User: The target is Thiamine S protein, with this sequence: MNVKLSGNLARFVNYKKELVLATAGLNTVHDALLKLVETYPALKDIVFDKAGRVKNGYLISLNGRRVDPNTHVEKIAESDCIDVFTAIAGG
The starting nanobody, numbered sequentially along its chain, is: QVQLVESGGGLVQAGGTLKLSCAASGSIDRIGFMAWYRQAPGKQRELVASITDDGDTYYADSVKGRFTISKDNAENTLYLRMNSLKPEDTAVYYCKATITVDEDFGLYWGQGTQVTVSS

Reply: All structures and binding outcomes here come from computation, not from experimental measurement.

User: What happens with T to H at position 98, in the binder's CDR3?

Reply: T98 only grazes the target's H30. The substitution is expected to reduce affinity, so the starting sequence remains the working design. The variant has no reliable pose, and a rigid, polar ring may be a poor fit here.

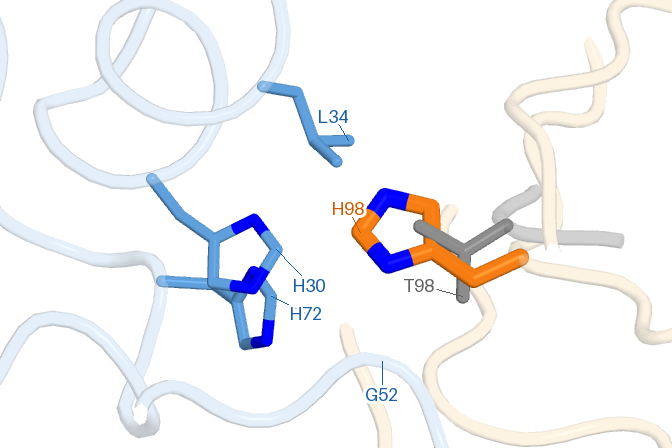
T to H at position 98, with the old side chain gray, the new one orange, and target residues H30, L34, G52 and H72 blue. Here and below, any dashes link polar atoms that lie close in one sampled model; a bond that most other predictions lack is treated as absent in the text.

User: How about F to H at position 33, K to H at 96 and D to W at 104 together?

Reply: F33, in CDR1, rests against the target's H72, while K96 and D104, in CDR3, form salt bridges with its D31 and K44. The trio is expected to reduce affinity sharply and is dropped. No dependable pose emerges. Losing both charge pairs is a plausible cause, though the effects cannot be separated.

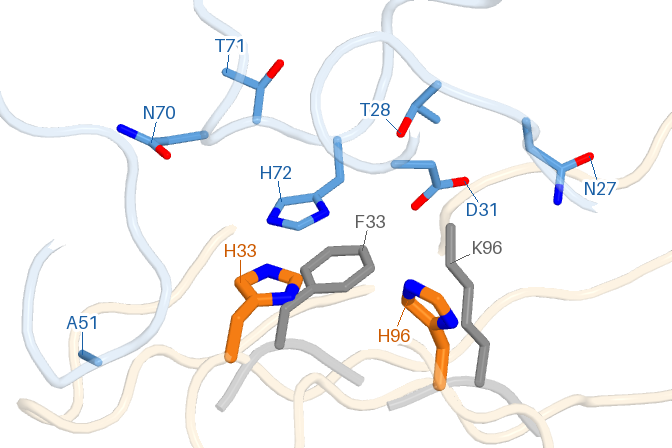
F to H at position 33 and K to H at 96, with target residues including D31 and H72.

User: What about T to L at position 98?

Reply: This replaces the threonine that skims the target's H30. Leucine is expected to enhance affinity, and it enters the working design. L98 nestles against the target's H30 and G52, suggesting that a flexible, nonpolar side chain fills space that threonine leaves open and histidine suits poorly.

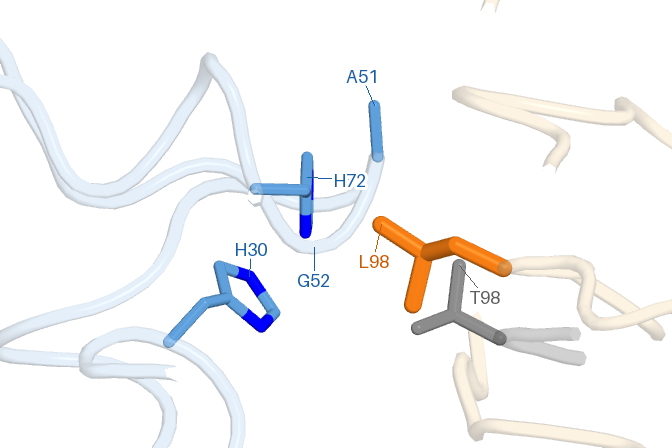
T to L at position 98, with target residues H30, A51, G52 and H72.

User: And R to N at position 30, in CDR1?

Reply: R30 lies against the target's A51, close to the like charge of its R53. Predicted affinity is about unchanged, so arginine stays. N30 only brushes A51, and the lost packing may offset any relief from repulsion.

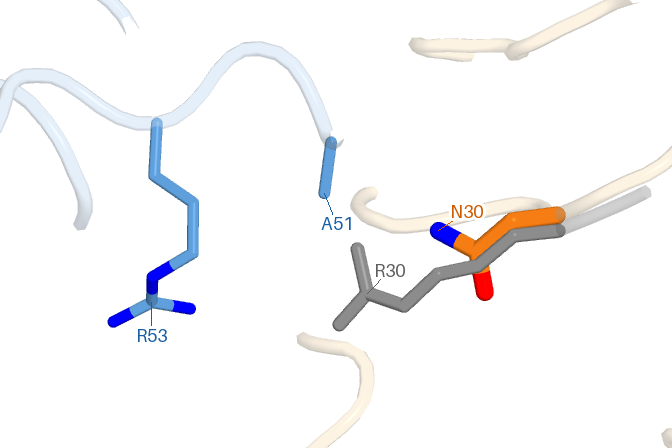
R to N at position 30, with target residues A51 and R53.

User: What does L to Y at position 107 do?

Reply: L107, in CDR3, contacts the target's D31 and L34. Tyrosine is expected to reduce affinity and is not kept. It retains both contacts, adds one with the target's H30, and hydrogen bonds to H30, D31 and H72. However, the binder's framework residue L47 loses touch with the target's V73. The larger ring may shift the binder at a cost the hydrogen bonds do not repay.

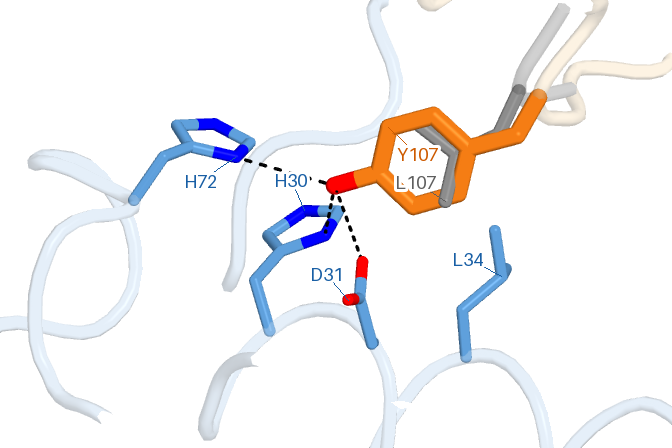
L to Y at position 107, with target residues H30, D31, L34 and H72.

User: What if the substitution is K to W at position 96?

Reply: K96 pairs with the target's D31. A large reduction in affinity is expected, and lysine stays. The variant cannot be placed with confidence. Tryptophan removes the positive charge and adds bulk beside an acidic residue, and either could be responsible.

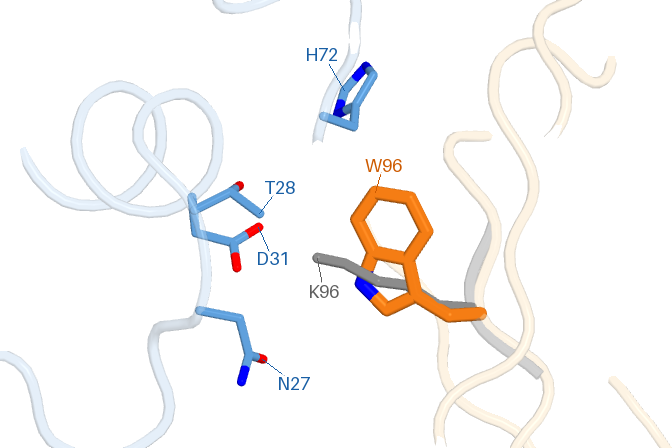
K to W at position 96, laid onto the earlier design's pose, with target residues N27, T28, D31 and H72.

User: How do D to E at position 53, F to E at 105 and L to V at 107 fare together?

Reply: D53, in CDR2, forms a salt bridge with the target's R53. F105, in CDR3, sits among the target's L34, K44, F48, A51 and G52, and L107 meets its D31 and L34. This set is expected to reduce affinity greatly and is discarded. Its pose is uncertain. A charge in F105's largely nonpolar site is probably costly, but the other substitutions may contribute.

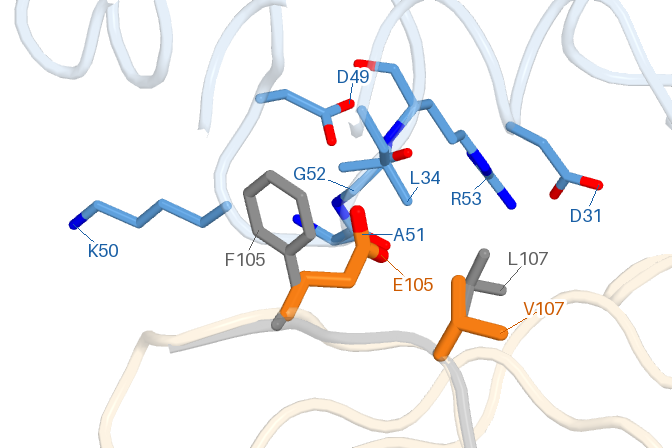
F to E at position 105 and L to V at 107, laid onto the earlier design's pose, with target residues including D31, L34 and G52.

User: And F to M at position 33, Y to H at 58 and F to L at 105?

Reply: F33 touches the target's H72, Y58 in CDR2 touches its V73, and F105 fills the site around its L34 and F48. Together these are expected to reduce affinity steeply, so none is adopted. M33 and H58 keep their partners, but L105 reaches only L34 and G52. The binder's L98 also loses the target's G52, and L107 loses L34. This suggests looser CDR3 packing, without isolating the cause.

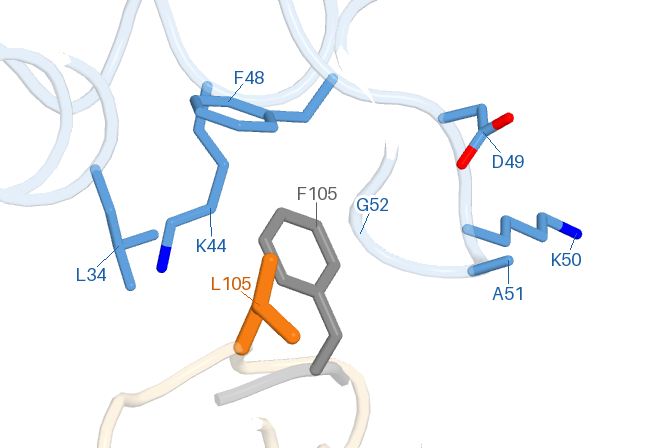
F to L at position 105, with target residues including L34, K44, F48 and G52.

User: What comes of Y to F at position 58?

Reply: Y58 leans on the target's V73. Affinity is expected to stay about level, and the working design keeps tyrosine. F58 makes the same contact, so the hydroxyl appears to add little.

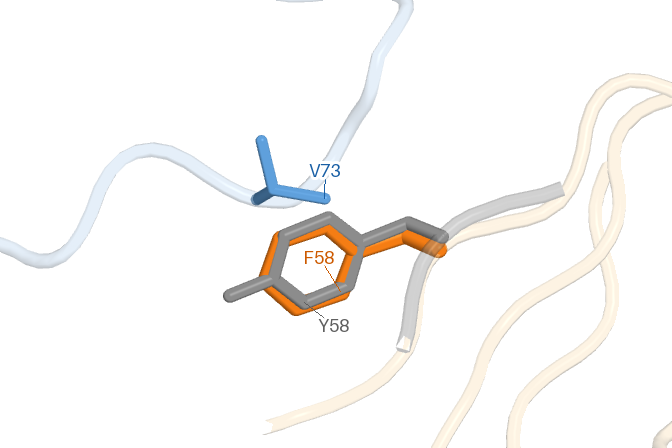
Y to F at position 58, with target residue V73.

User: What about F to M at position 33, T to L at 52 and L to P at 107?

Reply: F33 meets the target's H72, T52 in CDR2 grazes its N70, and L107 contacts its D31 and L34. The combination is expected to reduce affinity and is set aside. M33 still meets H72 and L52 settles against the target's T71, while P107 keeps only L34. The lost D31 contact or proline's backbone constraint could matter, as could removing the ring at 33.

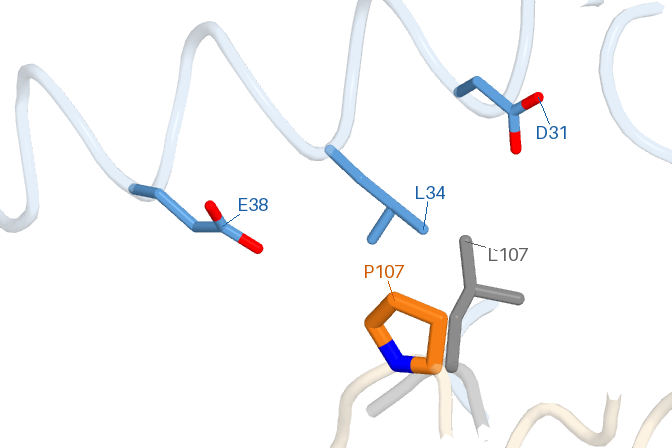
L to P at position 107, with target residues D31, L34 and E38.

User: And L to S at position 107?

Reply: Leucine here spans the target's D31 and L34. With serine, reduced affinity is expected, so leucine remains. S107 makes only a faint contact with L34. Given the tyrosine result, the site seems to prefer a medium-sized nonpolar side chain.

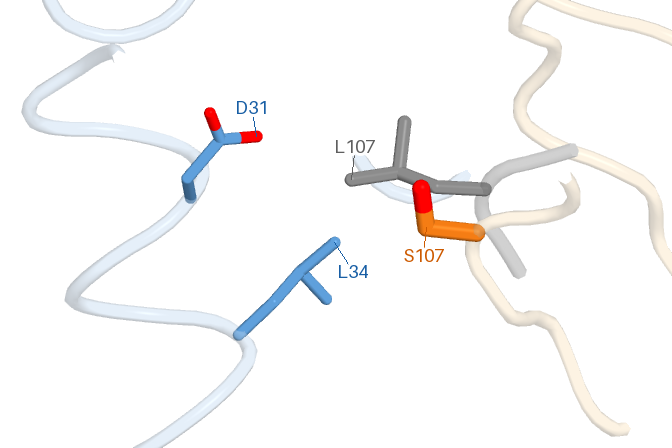
L to S at position 107, with target residues D31 and L34.

User: What happens with F to G at position 105?

Reply: F105 is surrounded by the target's L34, K44, F48, A51 and G52. Glycine is expected to reduce affinity markedly and is rejected. No convincing pose is found, probably because removing the side chain empties the site and makes the loop more flexible.

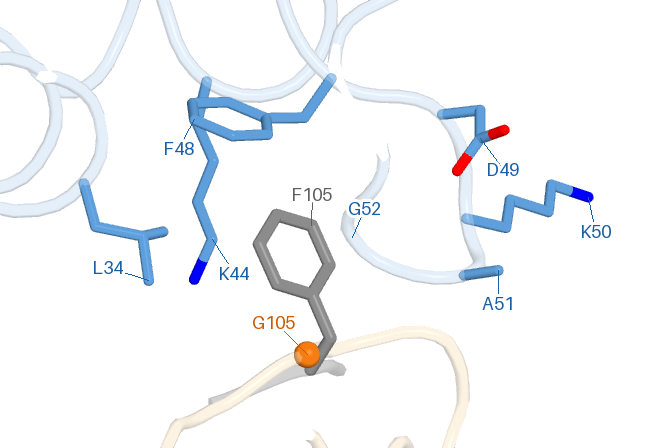
F to G at position 105, laid onto the earlier design's pose, with target residues including L34, K44 and F48.

User: How does S to A at position 50, in CDR2, fare?

Reply: S50 lightly touches the target's T71 and V73. Little change in affinity is expected, and serine stays. The alanine has no consistent target contact, implying that those light touches contribute little.

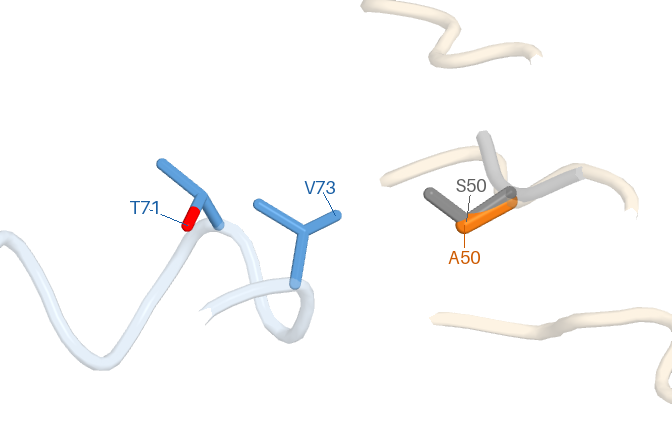
S to A at position 50, with target residues T71 and V73.

User: What about T to L at position 52 alone?

Reply: T52 just reaches the target's N70. This substitution is expected to enhance affinity, and the working design takes it on. L52 lies against the target's T71, probably because its longer nonpolar side chain bridges a gap. The earlier loss in combination therefore likely came from the substitutions at 33 or 107.

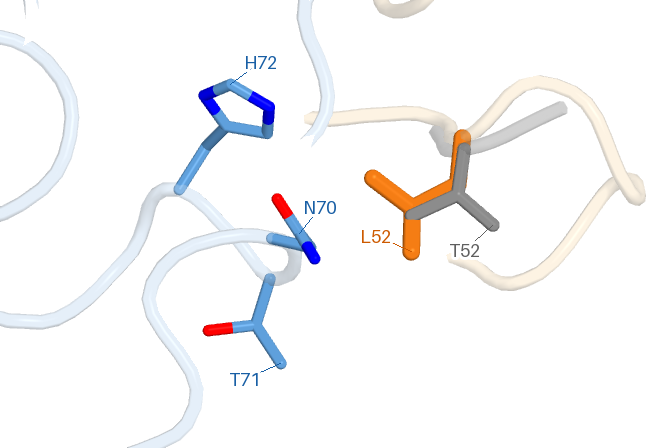
T to L at position 52, with target residues N70, T71 and H72.

User: And F to L at position 105 alone?

Reply: In the current working design, F105 contacts the target's L34, K44, F48 and G52. Leucine is expected to reduce affinity severely, so phenylalanine is retained. The binder's placement becomes unreliable. Being nonpolar is apparently not enough, and the site seems to need the ring's size and flat shape.

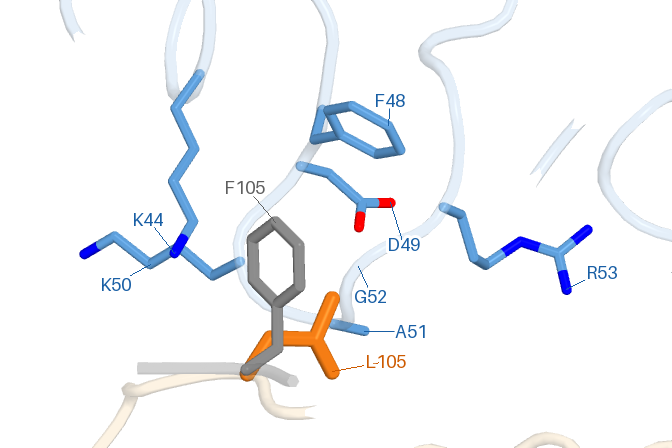
F to L at position 105, laid onto the earlier design's pose, with target residues including K44, F48 and G52.

User: What does F to Y at position 33 do?

Reply: F33 sits against the target's H72. Predicted affinity holds roughly steady, leaving the working design as it is. Y33 preserves the contact, and its hydroxyl seems tolerated without adding anything.

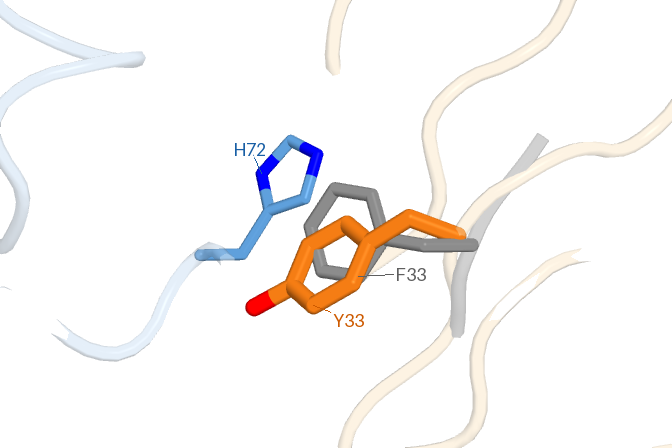
F to Y at position 33, with target residue H72.

User: How about T to Q at position 100, in CDR3?

Reply: T100 brushes the target's K50 and A51. Glutamine is expected to reduce affinity by a wide margin and is not carried forward. Q100 brushes the same residues, so the contacts do not explain the result. Threonine's branched side chain might help shape the loop.

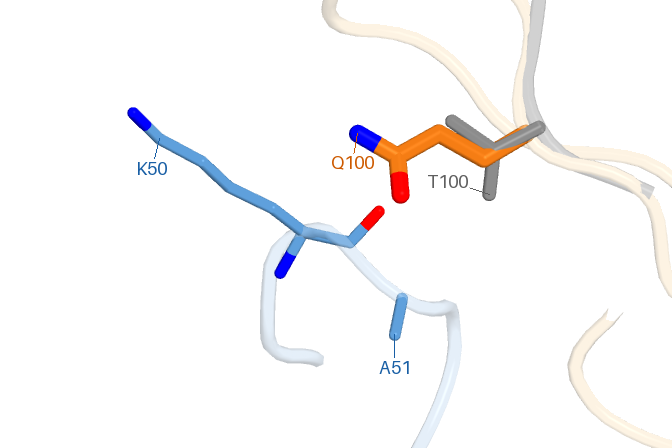
T to Q at position 100, with target residues K50 and A51.

User: And F to N at position 33?

Reply: The phenylalanine's partner is again the target's H72. A strong reduction in affinity is expected, and F33 stays. N33 still touches H72 and adds a hydrogen bond to the backbone of the target's N70. Since tyrosine is tolerated, a broad aromatic face probably matters more than that bond.

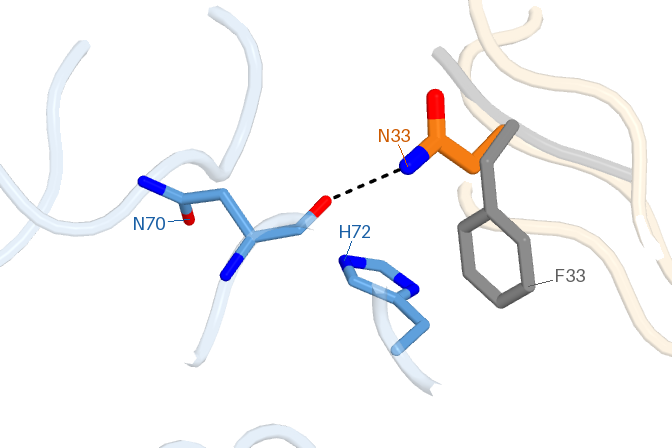
F to N at position 33, with target residues N70 and H72.

User: What about G to P at position 32, F to Y at 33 and D to R at 56?

Reply: G32 in CDR1 and D56 in CDR2 have no lasting target contacts, while F33 meets the target's H72. These are expected to enhance affinity, and all three join the working design. P32 rests on the target's A51, Y33 keeps H72, and R56 grazes its T71. The binder's T100 now presses against A51, while R30 loses that contact. Proline may add packing and stiffen CDR1. Tyrosine alone makes little difference, which points toward P32 or R56, but neither is isolated.

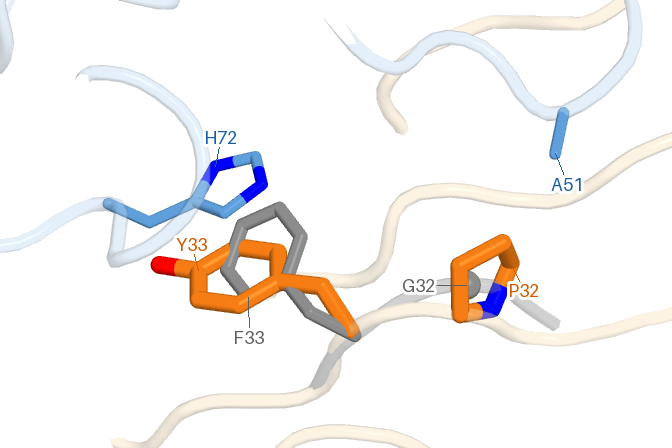
F to Y at position 33 and G to P at 32, with target residues A51 and H72.

User: Which design is best overall, and what does this target want from a binder?

Reply: The best is the resulting working design: QVQLVESGGGLVQAGGTLKLSCAASGSIDRIPYMAWYRQAPGKQRELVASILDDGRTYYADSVKGRFTISKDNAENTLYLRMNSLKPEDTAVYYCKALITVDEDFGLYWGQGTQVTVSS

It differs from the start by P32, Y33, L52, R56 and L98. It is expected to have much higher affinity, and its interface is modelled with confidence.

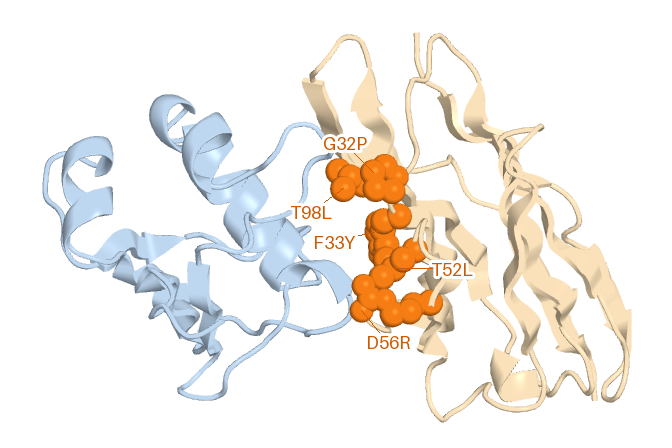
The whole final complex, with the target pale blue, the binder pale orange, and side chains that differ from the start as orange spheres.

The predictions favor an interface built around CDR3. It has phenylalanine at 105 in the site lined by the target's L34, K44, F48, A51 and G52, leucine at 98 against H30 and G52, and leucine at 107 against D31 and L34. The binder's K96 pairs with the target's D31, and its D104 with K44, although D104 is never varied alone.

Around that core, they favor an aromatic ring at 33 against the target's H72, and threonine at 100 beside its A51, which P32 also contacts. Either tyrosine or phenylalanine serves at 58 against the target's V73, and framework residues Y37 and L47 meet its N27 and V73. Leucine is favored at 52, though its T71 contact is not evident in the final model.

The predictions argue against shrinking F105, putting tryptophan at 96, histidine at 98 or glutamine at 100, and making 107 much larger or smaller. They also disfavor trading well-fitted packing for extra hydrogen bonds, as with N33 and Y107.